User: What surface does this antibody Fv cover on its target, uridylate kinase from an unclassified Methylobacterium?

Target sequence: MTTILKIGGSLAADSDRRSALLADVAAGLHGRCVVVPGGGAYADAVRAAQIHEGFDDAEAHRRALAAMGRMAADFCSIEPRLARSPAPWAENIDTSWVWDPTNLQVGDPDIPETWDVTSDSLALWLALRMRAARCVLVKSADASSQEDADGLAQSGLMDAAFPAFAARYEGSIAIWGPTRNVTLRQRVVV

Starting Fv: VH: EVQLQQSGPELVKPGASVKVSCKASGYTFTSRTMYWVKQSHGKSLEWIGYILPFLAYASYNQKFKGKATLTVDKSSSTAFMHLNSLTSEDSAVYYCARALNIYQRALAYWGQGTSVTVSS VL: DIVLTQSPASLAVSLGQRATISCKASQSLFKYGINQLNWYQQKPGQPPKLLIYAASILASAIPARFSGSGSGTDFTLNIHPVQEEDAATYYCQQSRSVQLTFGGGTKLEIK

Expert: It spans a helical stretch from R47 to D57, a loop from P109 to D116, and a helix-and-loop patch from D150 to A164. All structures and binding effects here are computed, not measured. H: and L: mark the binder's heavy and light chains, each numbered sequentially; unprefixed residues are the target's.

User: The first round combines Q to K at position H:104 with A to Y at position L:54. What happens?

Expert: H:Q104 packs against W115 and hydrogen-bonds to D116, while L:A54 grazes I51. Computed binding goes down sharply. No reliable pose emerges, so neither substitution can be singled out, and the starting design remains the incumbent.

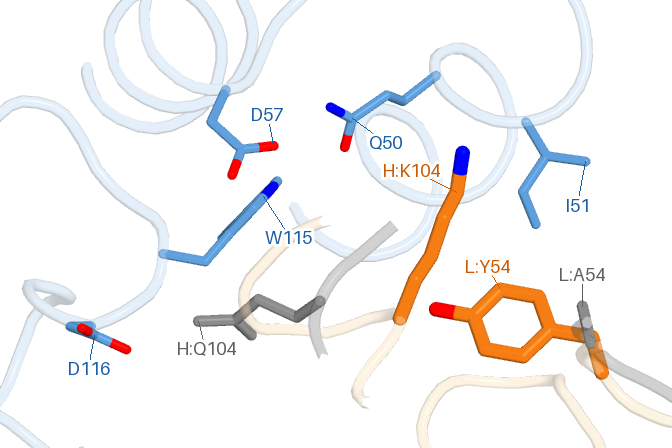
Positions H:104 (Q to K) and L:54 (A to Y) near I51, W115 and D116, with old side chains gray, new ones orange and target residues blue. Each close-up shows one of several predicted models, with close polar atoms joined by dashes; some don't hold up in repeat predictions, and the text doesn't count them.

User: What about S to T at position H:31?

Expert: The serine only brushes T114. Predicted affinity is essentially unchanged, so the incumbent stays. Threonine touches T114 just as lightly, suggesting a peripheral position.

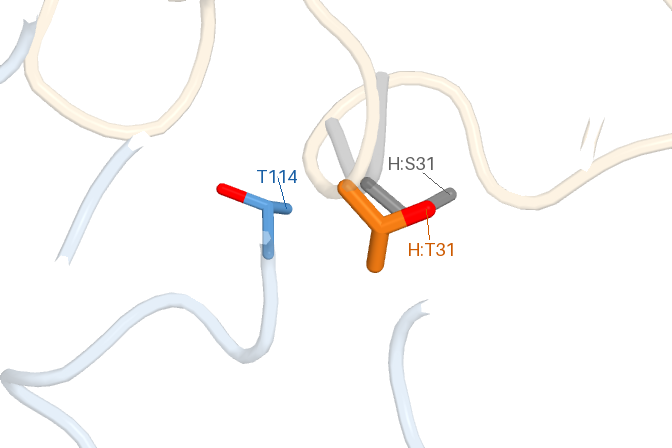
S to T at position H:31, beside T114.

User: And S to R at position H:31, with I to V at position L:34?

Expert: H:S31 skims T114, and L:I34 rests on R47 and I51. Computed binding holds about level, and neither is kept. H:R31 forms a salt bridge with E113, while the shorter L:V34 only grazes I51. A gain may offset a loss, or both may matter little.

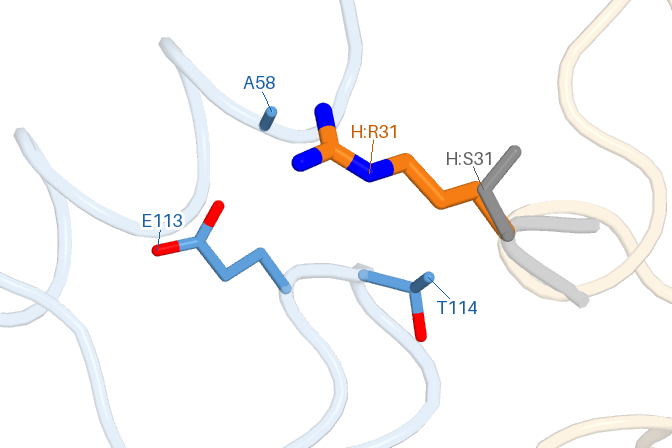
S to R at position H:31, with A58, E113 and T114.

User: How does Y to V at position L:53 fare?

Expert: This framework tyrosine makes only glancing contact with I51. The substitution is strongly disfavored by the calculation. Valine has no stable target contact, and L:I34 loses R47, although H:I102 gains Q50. The ring may support neighboring binder residues.

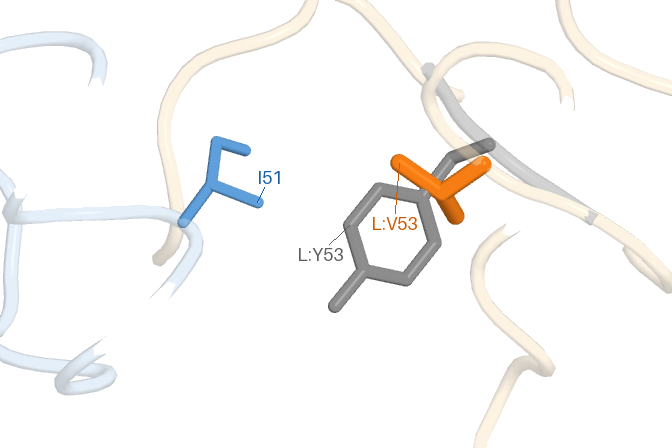
Y to V at position L:53, near I51.

User: What comes of S to R at position H:59 plus Y to F at position L:32?

Expert: H:S59 hydrogen-bonds to D150 and Q154, and L:Y32 lies against R47. The pair is predicted to impair binding severely. Without a dependable pose, arginine's bulk and the missing tyrosine hydroxyl are both possible causes.

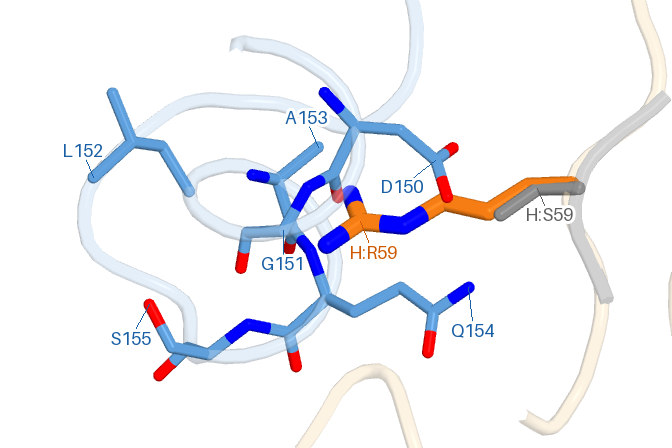
S to R at position H:59, overlaid on the incumbent's pose near D150 and Q154.

User: Suppose we take L to K at position H:52 and V to Q at position L:98?

Expert: H:L52 packs against D116 and A161, and L:V98 against Q154. Predicted affinity decreases greatly, and the Fv cannot be placed with confidence. Both swap nonpolar packing groups for longer polar ones, which may fit poorly.

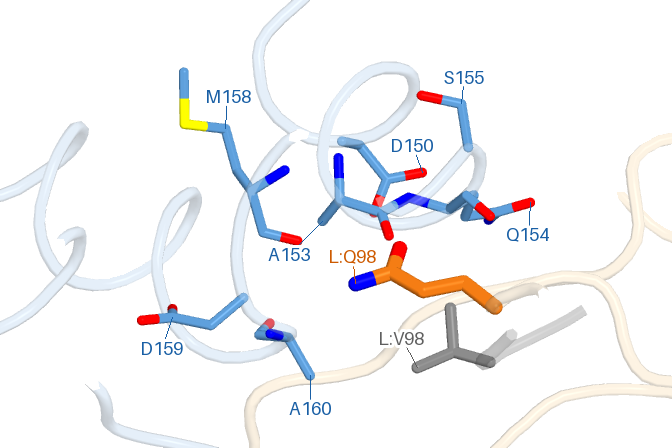
V to Q at position L:98, overlaid on the incumbent's pose near A153, Q154 and S155.

User: And L to Y at position H:52 with L to F at position H:55?

Expert: H:L52 sits on D116 and A161, and H:L55 on P112 and A164. Computed binding goes far down, again without a trustworthy pose. Either ring, or the two together, might crowd this loop.

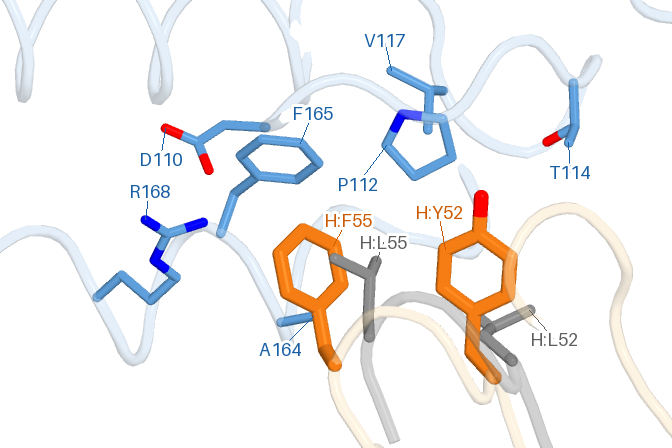
L to Y at position H:52 and L to F at position H:55, near P112, V117 and A164.

User: What about N to I at position H:101 with Y to F at position H:103?

Expert: H:N101 shares a backbone-to-backbone hydrogen bond with D57, and H:Y103 leans on I51. The pair is predicted to improve binding and enters the incumbent. H:I101 now packs against D56, while H:F103 keeps I51. A less polar loop may be easier to bury here, though the credit cannot be divided.

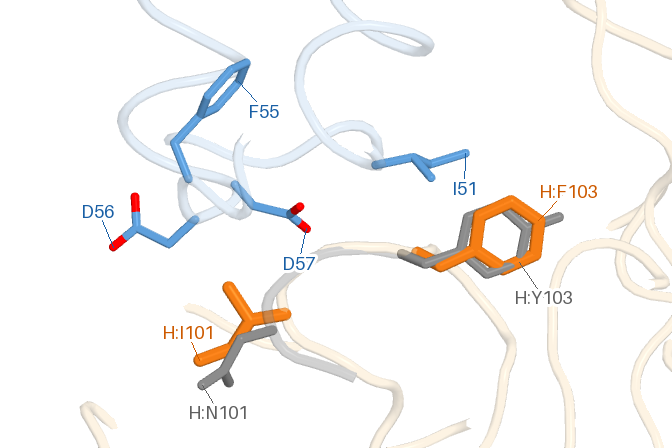
N to I at position H:101 and Y to F at position H:103, near I51, D56 and D57.

User: How about Y to K at position L:32?

Expert: The tyrosine packs against R47. The calculation heavily disfavors the substitution. Lysine puts a positive charge beside that arginine, so repulsion probably compounds the loss of the ring. H:F54 also loses contact with I111.

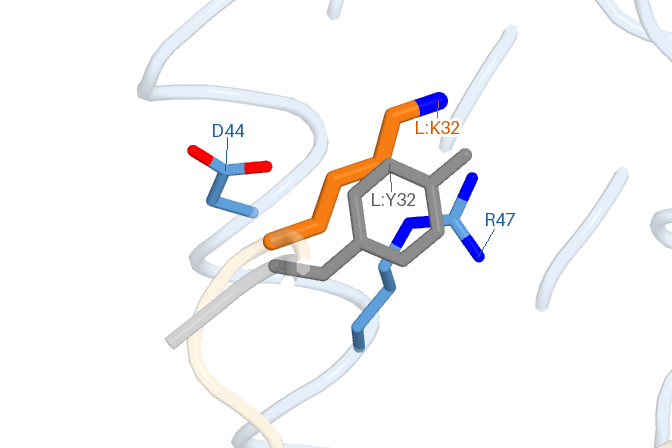
Y to K at position L:32, with D44 and R47.

User: What does Q to R at position L:99 do?

Expert: The glutamine both packs against and hydrogen-bonds to Q154. Predicted affinity increases, and L:R99 joins the incumbent. Arginine makes the same contacts, so these do not explain the gain; attraction to nearby acidic residues is one possibility.

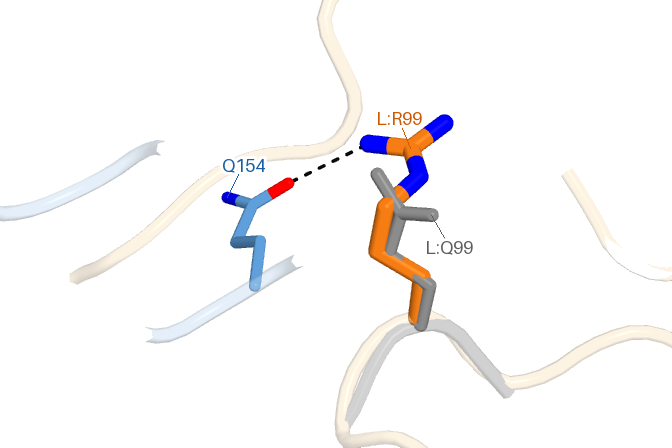
Q to R at position L:99, beside Q154.

User: And R to Y at position H:32 with L to F at position H:55?

Expert: In the incumbent, H:R32 only skims D56 and D57, while H:L55 contacts P112, A164 and F165. Computed binding goes up, and both are carried forward. H:Y32 packs against D57, and H:F55 adds V117 and A161 to leucine's contacts, plausibly filling a nonpolar patch better. Nearby contacts shift too: H:L52 gains A160, H:I101 trades D56 for Q50, and H:I102 gains a backbone hydrogen bond to D57. Neither substitution is isolated, but H:Y52 now looks the likelier problem in the earlier pairing with H:F55.

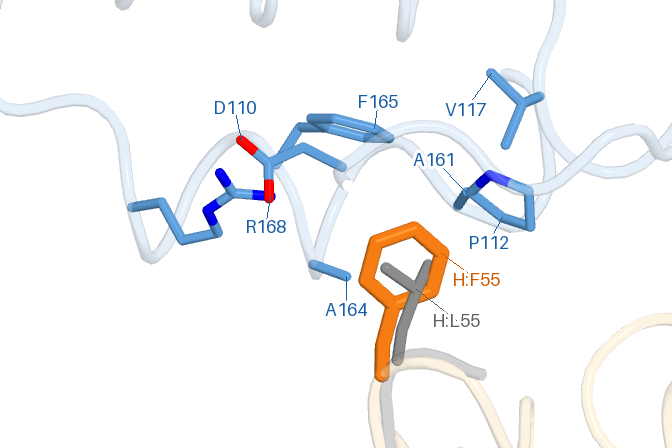
L to F at position H:55, among P112, V117, A161, A164 and F165.

User: What follows from Y to N at position H:32 and S to I at position H:59?

Expert: H:Y32 rests on D57, and H:S59 hydrogen-bonds to D150 and Q154. Predicted affinity decreases steeply. Asparagine holds no lasting contact, while isoleucine packs against D150, Q154 and P163 without the hydrogen bonds. Either loss could contribute.

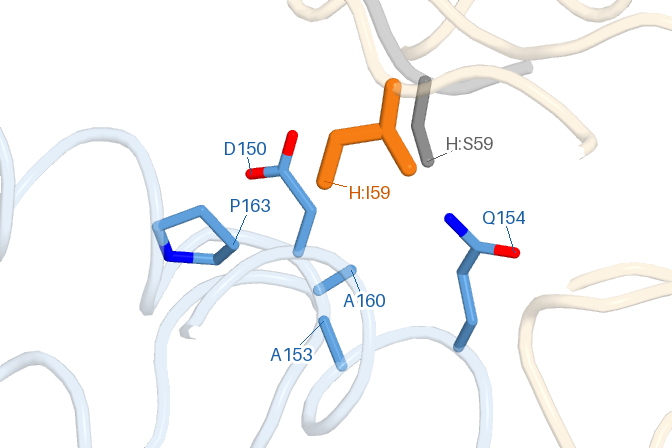
S to I at position H:59, near D150, Q154 and P163.

User: What about L to W at position H:52 with Y to R at position H:57?

Expert: H:L52 touches D116, A160 and A161; H:Y57 hydrogen-bonds to D150 and lies over P163 and A164. The combination is strongly disfavored by the calculation and yields no credible pose. Tryptophan may be too large, or arginine may replace the ring's packing poorly.

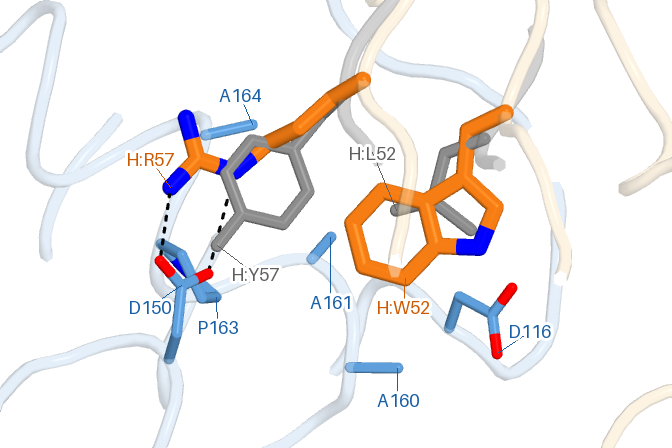
L to W at position H:52 and Y to R at position H:57, near D116, D150 and P163.

User: How does I to E at position H:102 turn out?

Expert: The isoleucine packs against D57 and W115, and its backbone hydrogen-bonds to D57. Computed binding goes down by a wide margin. Glutamate merely brushes Q50, I51, G54 and the target's F55, and H:L52 and H:I101 lose contacts too. A negative charge probably sits badly near D57.

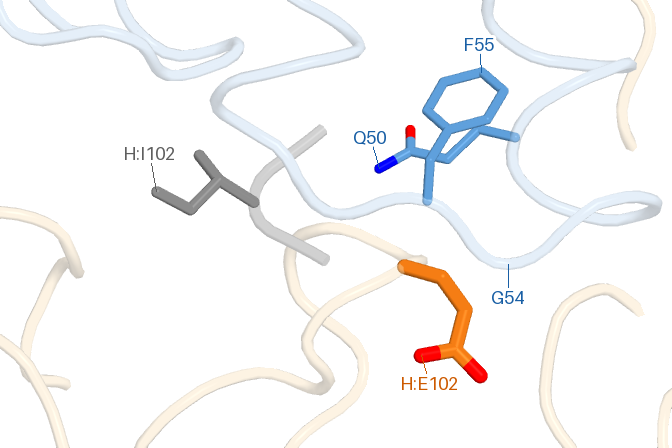
I to E at position H:102, with the old binder overlaid on the new pose near target residues Q50, G54 and F55.

User: And F to M at position H:55?

Expert: The ring reaches P112, V117, A161, A164 and F165. This is predicted to impair binding, so phenylalanine stays. Methionine retains only A164 and F165, suggesting that a slender chain covers this patch less well.

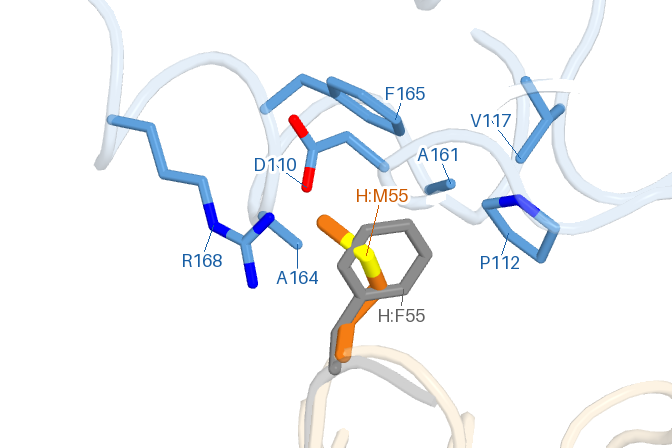
F to M at position H:55, near P112, V117, A164 and F165.

User: What about S to I at position H:59 by itself?

Expert: Serine supplies hydrogen bonds to D150 and Q154. Predicted affinity decreases, and the incumbent stands. Isoleucine's packing on those residues and P163 apparently cannot replace them. The drop is smaller than when H:N32 accompanies it, which suggests H:Y32 contributes in its own right.

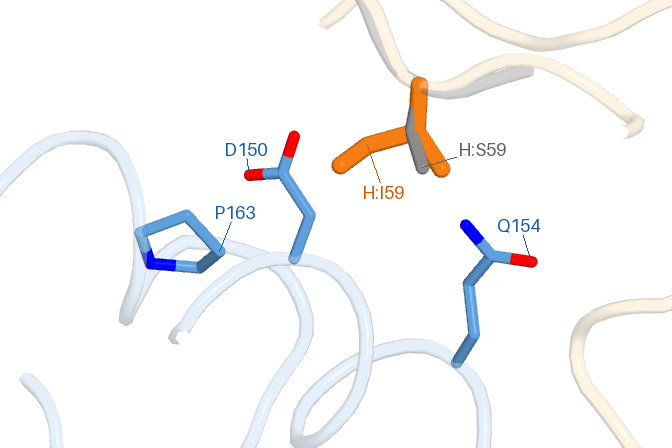
S to I at position H:59, with D150, Q154 and P163.

User: Which design is best overall?

Expert: The incumbent carrying H:Y32, H:F55, H:I101, H:F103 and L:R99. Its predicted affinity is far above the starting design's, and its interface is modelled with confidence.

Final Fv: VH: EVQLQQSGPELVKPGASVKVSCKASGYTFTSYTMYWVKQSHGKSLEWIGYILPFFAYASYNQKFKGKATLTVDKSSSTAFMHLNSLTSEDSAVYYCARALIIFQRALAYWGQGTSVTVSS VL: DIVLTQSPASLAVSLGQRATISCKASQSLFKYGINQLNWYQQKPGQPPKLLIYAASILASAIPARFSGSGSGTDFTLNIHPVQEEDAATYYCQQSRSVRLTFGGGTKLEIK

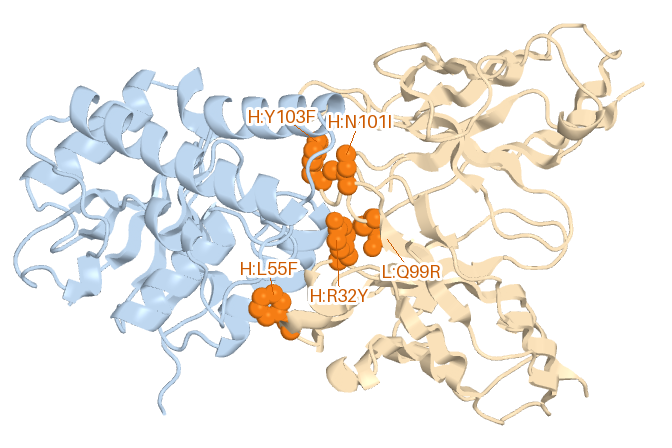
The final complex, with the target pale blue, the binder pale orange and side chains that differ from the start as orange spheres.

User: What does this target want from a binder?

Expert: The predictions favor aromatic and nonpolar packing framed by hydrogen bonds. H:F55 covers the patch around P112, V117 and F165, while H:I101, H:I102 and H:F103 together meet R47, Q50, I51, D57 and W115. Tyrosines suit H:32 against D57, L:32 against R47 and the framework position L:53. Around D150 and Q154, the calculation favors a small hydrogen-bonding serine at H:59 and arginine at L:99. H:T33 and H:Y57 also supply hydrogen bonds, to D116 and D150, whereas H:31 appears tolerant.

The predictions argue against positive charge at L:32, negative charge at H:102, and larger side chains at H:59. Leucine looks safest at H:52, though its longer or bulkier replacements all come paired with another substitution.